Target, the phosphocarrier protein HPr from Clostridia: MLNKKFTIISAEGLHLRTAGILANELCKYDCDSEILYKGDMINAKSLLNIMAACIKCGDEIELQCNGIDEKEAIEKAEKLIASDFNVD

Starting antibody Fv: VH: DVQLVESGGGLVQPGGSRKLSCAASGFTFDDSAMHWVRQAPEMGLEWVAYISADGASIYYGDTVKGRFTISRDNPKNTLFLQMTSLRSEDTAMYYCARRRYTDGIDTRDFGYWGQGTSVTVSS VL: NIMLTQSPSSLAVSAGERVTMSCKSTQSLFNPRLGNNYLAWYQQKPGQSPKLLIYWASTRHSGVPDRFTGSGSGTDFTLTINSVQPEDLAVYYCHQYVGIRTFGGGTKLEIK

Predicted complex (target, then binder):
Amino acid sequence: MLNKKFTIISAEGLHLRTAGILANELCKYDCDSEILYKGDMINAKSLLNIMAACIKCGDEIELQCNGIDEKEAIEKAEKLIASDFNVD
Amino acid sequence: DVQLVESGGGLVQPGGSRKLSCAASGFTFDDSAMHWVRQAPEMGLEWVAYISADGASIYYGDTVKGRFTISRDNPKNTLFLQMTSLRSEDTAMYYCARRRYTDGIDTRDFGYWGQGTSVTVSS
Amino acid sequence: NIMLTQSPSSLAVSAGERVTMSCKSTQSLFNPRLGNNYLAWYQQKPGQSPKLLIYWASTRHSGVPDRFTGSGSGTDFTLTINSVQPEDLAVYYCHQYVGIRTFGGGTKLEIK
Repeated sequence: MLNKKFTIISAEGLHLRTAGILANELCKYDCDSEILYKGDMINAKSLLNIMAACIKCGDEIELQCNGIDEKEAIEKAEKLIASDFNVD
Repeated sequence: DVQLVESGGGLVQPGGSRKLSCAASGFTFDDSAMHWVRQAPEMGLEWVAYISADGASIYYGDTVKGRFTISRDNPKNTLFLQMTSLRSEDTAMYYCARRRYTDGIDTRDFGYWGQGTSVTVSS
Repeated sequence: NIMLTQSPSSLAVSAGERVTMSCKSTQSLFNPRLGNNYLAWYQQKPGQSPKLLIYWASTRHSGVPDRFTGSGSGTDFTLTINSVQPEDLAVYYCHQYVGIRTFGGGTKLEIK
């Protein structure tokens, strides 16, 4: 199991487009992926669960991945967030 | 419909080599991590290897590590297992398997299996 | 690795009888945050590949007859076939997918 903290820098936070990109990419991995945000654990593979959390620009989240490819899932999330969800 | 079709099995002498293939269709192959699972004739199922969707990440079961190489050709929708230094305990039916993701829900079980290809290691 | 132990290794029953088989894990398969047990049951008929029956310990996969019931949580799990049919002749495997994926040794069901 691996945990990593991220600050959300996108102006829209994790909402619609950015939440969709994150959830869709994490769904490619075999491991569980969960977001800890303000004491709540959120299914990071679910667009609807991420949107319902109302995560805003400047907020900190902790991504927890547990499974065989947990390292790769965390690294992909880091790249997405650092690039402000610029995927091609 | 998801289809996985293994090939390349057969009889091999101990210490020999063999390359298995798995042809995939009915889903976006380059968005899916893939697995090999084997079943010895009188044994249960054993997970063998994993490869990520982009091929950058690879893991093996302890019993095959150092002897087997998993790879994929995404343009050709094909998964491979290169086996070397084969032993009698590698005799098994080899399946490719895929995690089930349905209606936006990742259930993570192996919901998709091929029909398998048989490898027999015997002198 | 998380080890799965199935029992019995085999059993034989008459059609129409109720059967119960066990799968025990060396570690909890329950995720309390998402509320799921990461255990599946597979049916493997002679000459066929495994077929998913139950996921999340108790959820029946689409198309699986309702005579198949999965139950249990944490470390102790049960597959029940309420009224066994001749076509249920198979080996049944449990599978955990919390971490590195492992399988039970199987329970062979024969119909007298």

The site spans helix residues such as Cys27, Lys28 and Glu72, strand residues such as Asp32, Glu34 and Asn43, and loops carrying Tyr29, Asp30, Lys45, Ile68 and Asp69. It is largely acidic, with scattered lysines and hydrophobic side chains.

Antibody residues carry H: (heavy) or L: (light) and are numbered sequentially along each chain; unprefixed residues belong to the target. All structures and outcomes here are computed predictions, not assay measurements. Each round modifies the baseline, the best design so far.

## Round 1: H:Tyr101 and L:Thr59

H:p.Tyr101Asp replaces a CDR-H3 ring lying against Cys27, while L:p.Thr59Asn changes a CDR-L2 residue with no stable target contact. The modelled interface deteriorates, and the pair is dropped. Neither new residue engages the target, and H:Asp31 stops packing on Lys28. Losing the aromatic surface is the likelier cause, though the swaps are not separated.

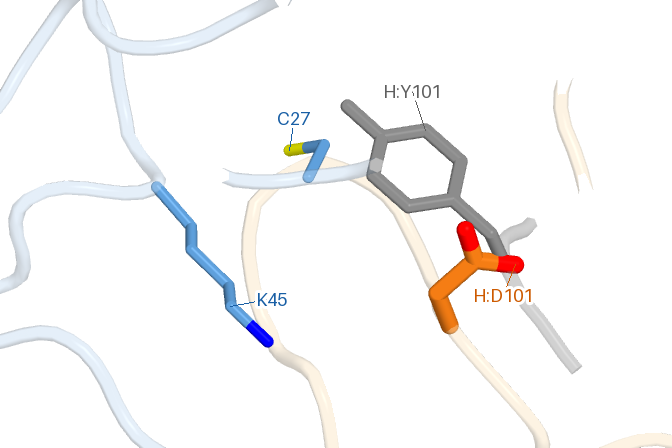
H:p.Tyr101Asp near Cys27 and Lys45, with the old side chain gray, the new one orange and target residues blue. Throughout, dashed lines are the polar contacts of just the one model drawn; a bond that most other predictions lack is treated as absent in the text.

## Round 2: H:Arg99

H:p.Arg99Asn shortens a CDR-H3 side chain that hydrogen-bonds to the backbone of Cys27 and Tyr29 and packs on Asp30. The swap is predicted to impair binding severely and is discarded. No reliable pose emerges. Asparagine probably cannot reach those backbone groups, and it lacks the positive charge that suits Asp30.

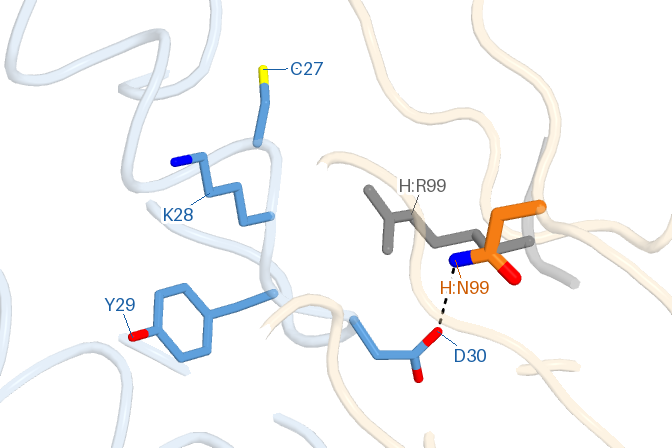
H:p.Arg99Asn with Cys27, Lys28, Tyr29 and Asp30.

## Round 3: L:Val98 and L:Arg101

In CDR-L3, L:p.Val98Tyr enlarges a residue that grazes Asn66 and Gly67, and L:p.Arg101His replaces a salt-bridge partner of Asp30. The variant scores far below the baseline, which stands. Its placement on the target is uncertain. A short, mostly neutral histidine would struggle to keep the bridge, but crowding by tyrosine could also contribute.

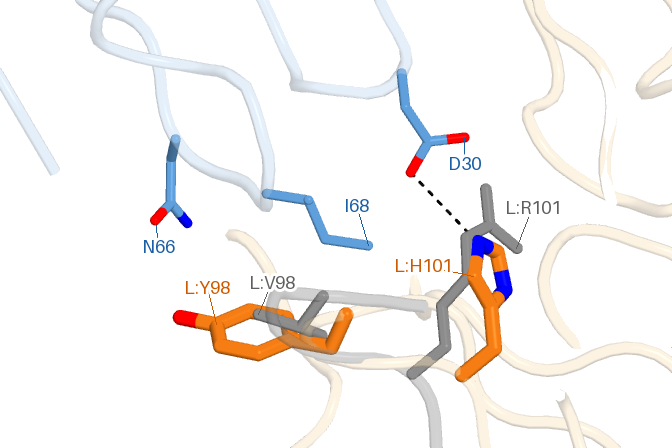
L:p.Arg101His and L:p.Val98Tyr with Asp30, Asn66 and Ile68.

## Round 4: H:Ala56

H:p.Ala56Asp adds a charge in CDR-H2, where alanine has no lasting target contact. The swap is predicted to be harmless but no help, so the baseline stays. The aspartate also finds no partner, which may explain the result, although nearby H:Ala53 now packs on Lys28.

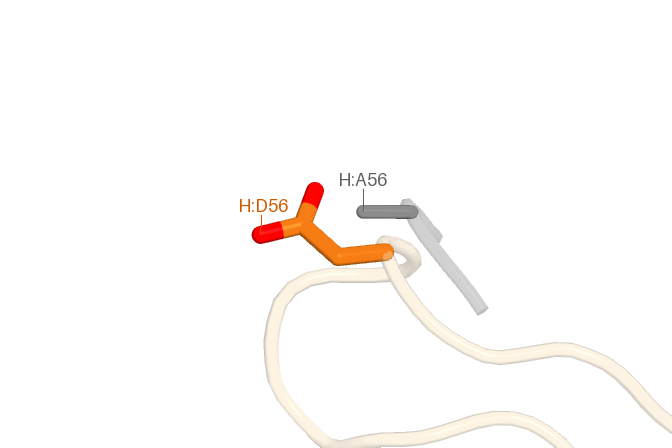
H:p.Ala56Asp, with no target residue close enough to draw.

## Round 5: H:Asp31 and L:Arg101

H:p.Asp31Asn neutralizes a CDR-H1 residue that packs and pairs with Lys28, alongside L:p.Arg101His at the Asp30 salt bridge. The pair badly underperforms in silico and is set aside. The complex cannot be modelled with confidence. Sharing the histidine with round 3 casts suspicion on the loss of L:Arg101, without isolating it.

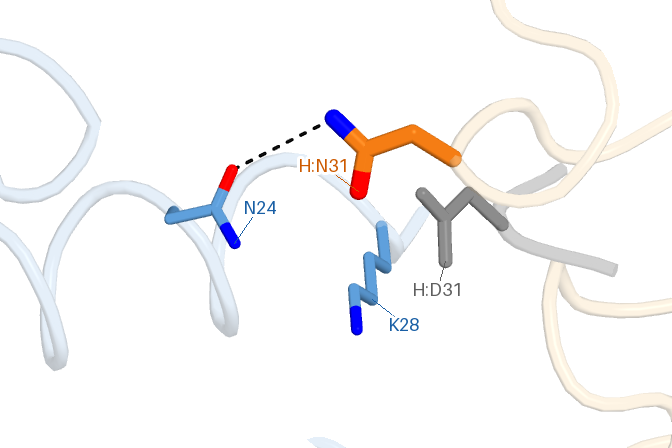
H:p.Asp31Asn with Asn24 and Lys28.

## Round 6: H:Tyr50 and L:Val98

H:p.Tyr50Arg replaces a CDR-H2 tyrosine that rests on Ile68 and Asp69 and hydrogen-bonds to the latter. L:p.Val98Ser changes the valine skimming Asn66 and Gly67. The modelled interface deteriorates sharply, leaving the baseline in place. No dependable pose remains. Arginine might suit Asp69 by charge, but it plausibly misses the ring's fit against Ile68; serine's share is unknown.

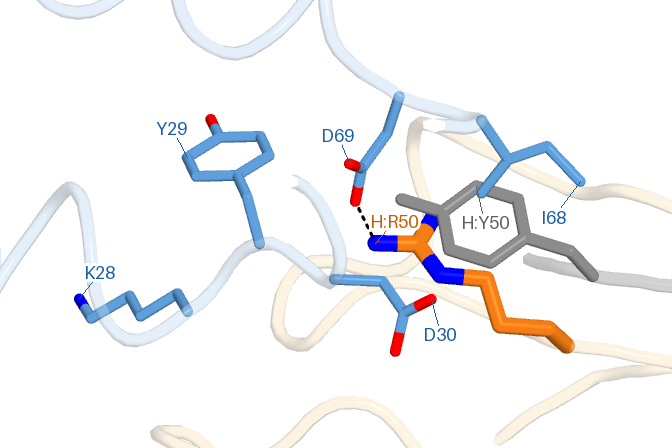
H:p.Tyr50Arg with Lys28, Tyr29, Asp30, Ile68 and Asp69.

## Round 7: H:Asp31 and L:Asn31

H:p.Asp31Arg reverses the charge paired with Lys28, and L:p.Asn31Lys replaces a CDR-L1 hydrogen-bond partner of Glu34. This design scores below the baseline and is not kept. L:Lys31 forms a salt bridge with Asp32 and L:Ile100 gains packing on Ile68, but H:Arg31 sits near the like-charged Lys28. That repulsion may outweigh the gains.

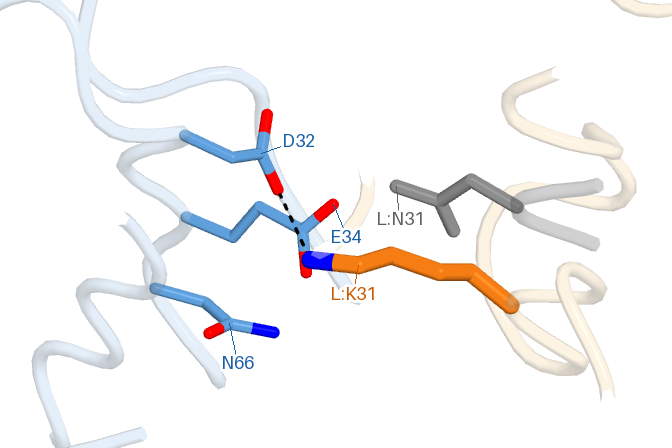
L:p.Asn31Lys with Asp32, Glu34 and Asn66.

## Round 8: H:Ala56 and L:Asn36

H:p.Ala56Asp returns with L:p.Asn36Arg in CDR-L1; neither original residue holds a target contact. Together they are predicted to improve binding greatly, and both enter the baseline.

H:Asp56 now packs on and hydrogen-bonds to Tyr29. H:Ser52 also meets Tyr29, H:Tyr50 packs on Asp30, and H:Ala53 makes a backbone-to-backbone hydrogen bond with Lys28. H:Asp31 lets go of Lys28, and H:Ser57 loses its hydrogen bond to Glu72.

Since the aspartate alone made no difference, the gain seems to need L:Arg36, alone or in combination. The arginine has no steady contact, so any effect is presumably indirect, perhaps through loop shape or overall charge.

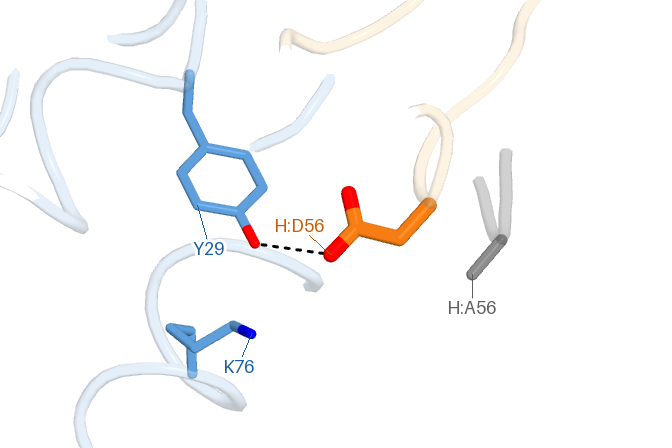
H:p.Ala56Asp with Tyr29 and Lys76.

## Round 9: H:Tyr59 and H:Arg99

H:p.Tyr59Phe removes the hydroxyl from a CDR-H2 ring that hydrogen-bonds to Glu72 and packs on Ile68, Asp69 and Glu72. H:p.Arg99Phe replaces the arginine bonded to the Cys27 and Tyr29 backbone. The combination is predicted to be very harmful and is dropped. No trustworthy pose results. Phenylalanine side chains cannot supply these hydrogen bonds, and round 2 suggests that losing the arginine could be enough.

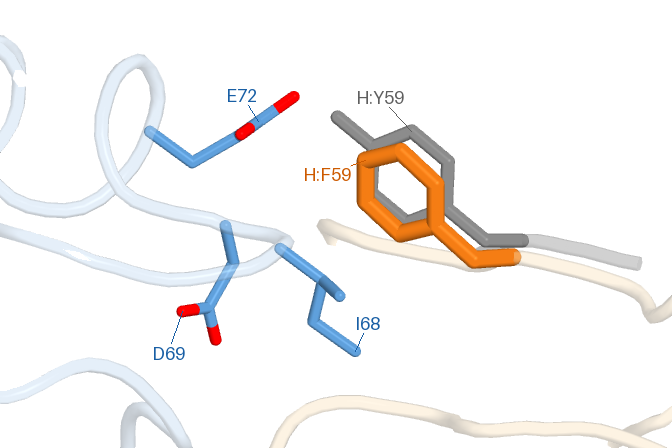
H:p.Tyr59Phe with Ile68, Asp69 and Glu72.

## Round 10: H:Thr102

H:p.Thr102Pro changes a CDR-H3 residue with no persistent target contact. It underperforms the baseline in silico, so threonine stays. Proline makes no contact either, but H:Gly104 loses its backbone hydrogen bond to Asn43, while H:Tyr50 gains one to the Asp30 backbone. Proline's restricted backbone may bend the loop unfavorably.

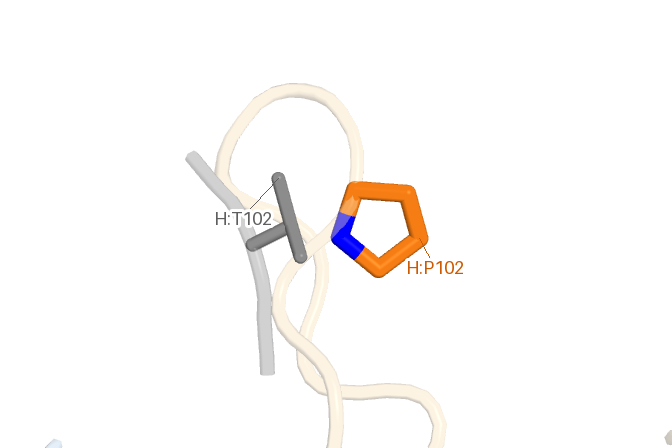
H:p.Thr102Pro, with no target residue within drawing range.

## Round 11: L:Arg33

L:p.Arg33Leu replaces a CDR-L1 arginine that, in this baseline, packs on Met1 and Gln64 and hydrogen-bonds to Gln64. The variant scores about level and is not adopted. Leucine retains only the Met1 packing, suggesting that the Gln64 interaction adds little.

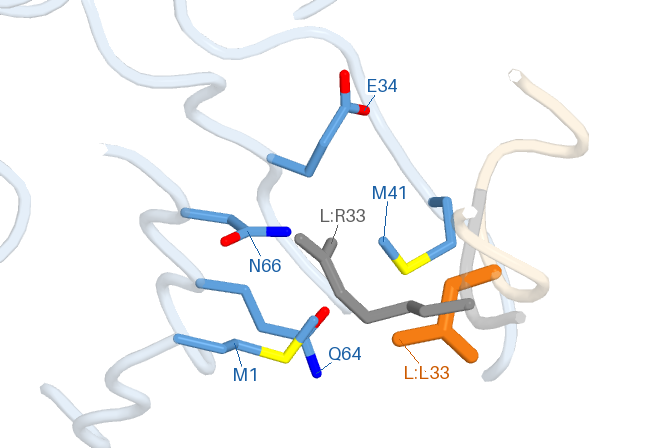
L:p.Arg33Leu with Met1, Glu34, Met41, Gln64 and Asn66.

## Round 12: H:Ser57 and H:Asp103

H:p.Ser57Ala trims a CDR-H2 serine lying against Glu72, and H:p.Asp103Glu lengthens a CDR-H3 residue that has no stable contact. The modelled interface improves, and both swaps carry forward. Alanine still packs on Glu72, while glutamate remains unengaged. H:Tyr50 gains a hydrogen bond to the Asp30 backbone and H:Asp54 packs on Lys28. CDR-H2 may settle better without a hydroxyl that had already lost its target partner, but neither swap is tested alone.

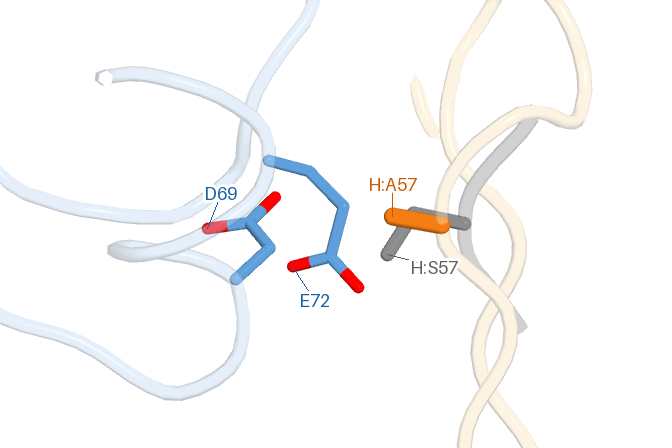
H:p.Ser57Ala with Asp69 and Glu72.

## Round 13: H:Ala33

H:p.Ala33Pro alters a CDR-H1 alanine that only brushes Lys28. It outperforms the baseline in silico and takes its place. Proline packs on Lys28 and Tyr29, and this added nonpolar contact probably drives the gain. It comes even though H:His35 loses its hydrogen bond to Asp30, and H:Arg99 loses both its Tyr29 backbone bond and its Asp30 packing.

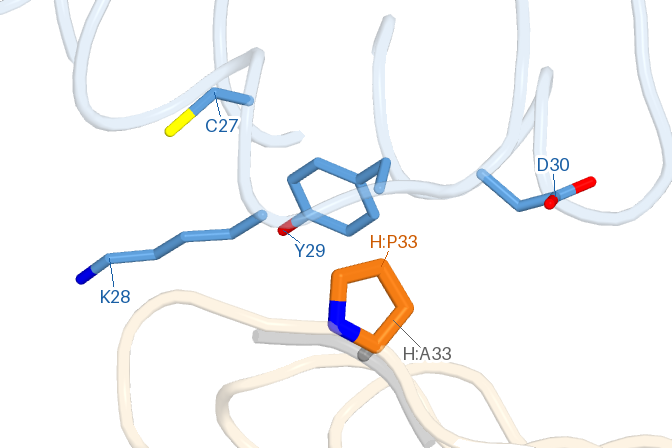
H:p.Ala33Pro with Cys27, Lys28, Tyr29 and Asp30.

## Round 14: H:Asp56

H:p.Asp56Leu replaces the aspartate packed against and hydrogen-bonded to Tyr29. Predicted binding is essentially unchanged, and aspartate is retained. Leucine only skims Tyr29, Glu72 and Lys76. H:Asp54 takes over the Tyr29 contacts, giving up its packing and salt bridge with Lys28. This compensation may explain the tolerance, and round 4 likewise suggests that H:Asp56 is not decisive by itself.

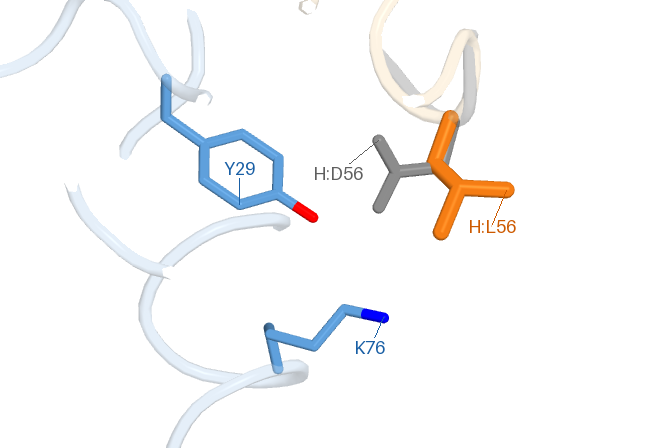
H:p.Asp56Leu with Tyr29 and Lys76.

## Round 15: H:Gly104

H:p.Gly104Glu adds a side chain where the CDR-H3 backbone hydrogen-bonds to Asn43. The design scores about the same as the baseline, which is kept. Glutamate preserves that bond, packs on Ser46 and Leu48, and hydrogen-bonds to Ser46 and the backbone of Leu47 and Leu48. These contacts do not explain the flat result; the cost of stripping water from a carboxylate may offset them.

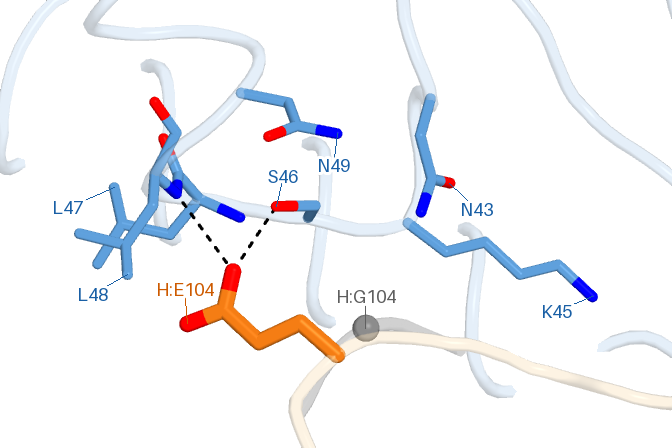
H:p.Gly104Glu with Asn43, Lys45, Ser46, Leu47, Leu48 and Asn49.

## What the target wants

The best design comes from round 13 and carries H:p.Ala33Pro, H:p.Ala56Asp, H:p.Ser57Ala, H:p.Asp103Glu and L:p.Asn36Arg. It scores far above the start, with a confidently predicted interface.

Its sequence: VH: DVQLVESGGGLVQPGGSRKLSCAASGFTFDDSPMHWVRQAPEMGLEWVAYISADGDAIYYGDTVKGRFTISRDNPKNTLFLQMTSLRSEDTAMYYCARRRYTEGIDTRDFGYWGQGTSVTVSS VL: NIMLTQSPSSLAVSAGERVTMSCKSTQSLFNPRLGRNYLAWYQQKPGQSPKLLIYWASTRHSGVPDRFTGSGSGTDFTLTINSVQPEDLAVYYCHQYVGIRTFGGGTKLEIK

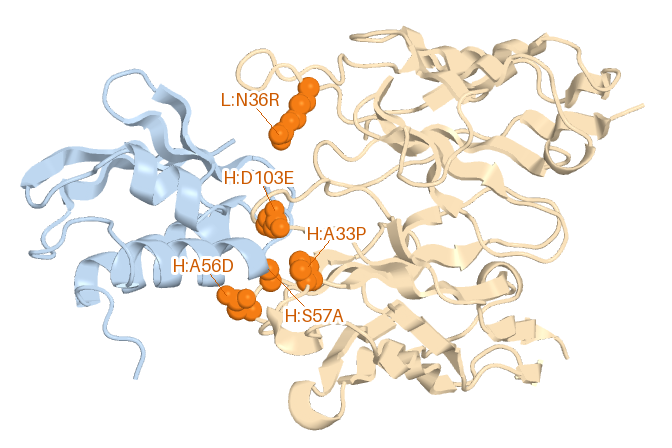
The whole final complex, with the target pale blue, the binder pale orange and side chains that differ from the start as orange spheres.

The predictions favor long, positive side chains around the stretch from Cys27 to Asp32. H:Arg99 bonds to the Cys27 backbone, L:Arg101 pairs with Asp30, and H:Arg108 pairs with Asp30 and Asp32. Only H:Arg99 is tested alone, and H:Arg108 is never varied.

Tyrosines provide both packing and hydrogen bonds: H:Tyr50 and H:Tyr59 along Ile68, Asp69 and Glu72, H:Tyr101 at Cys27 and Lys45, and L:Tyr38 at Asp32. Lys28 and Tyr29 suit the compact, nonpolar H:Pro33, while H:Asp54 and H:Asp106 complement Lys28 and Lys45. The models also favor keeping L:Arg36 with H:Asp56, and H:Ala57 with H:Glu103, each accepted as a pair.

L:Arg33, H:Asp56 and H:Gly104 each tolerate the alternative tried, without predicted gain. The predictions argue against proline at H:102 and replacing H:Arg99. Less directly, they discourage replacing L:Arg101 or the interface tyrosines, or placing positive charge at H:31 beside Lys28.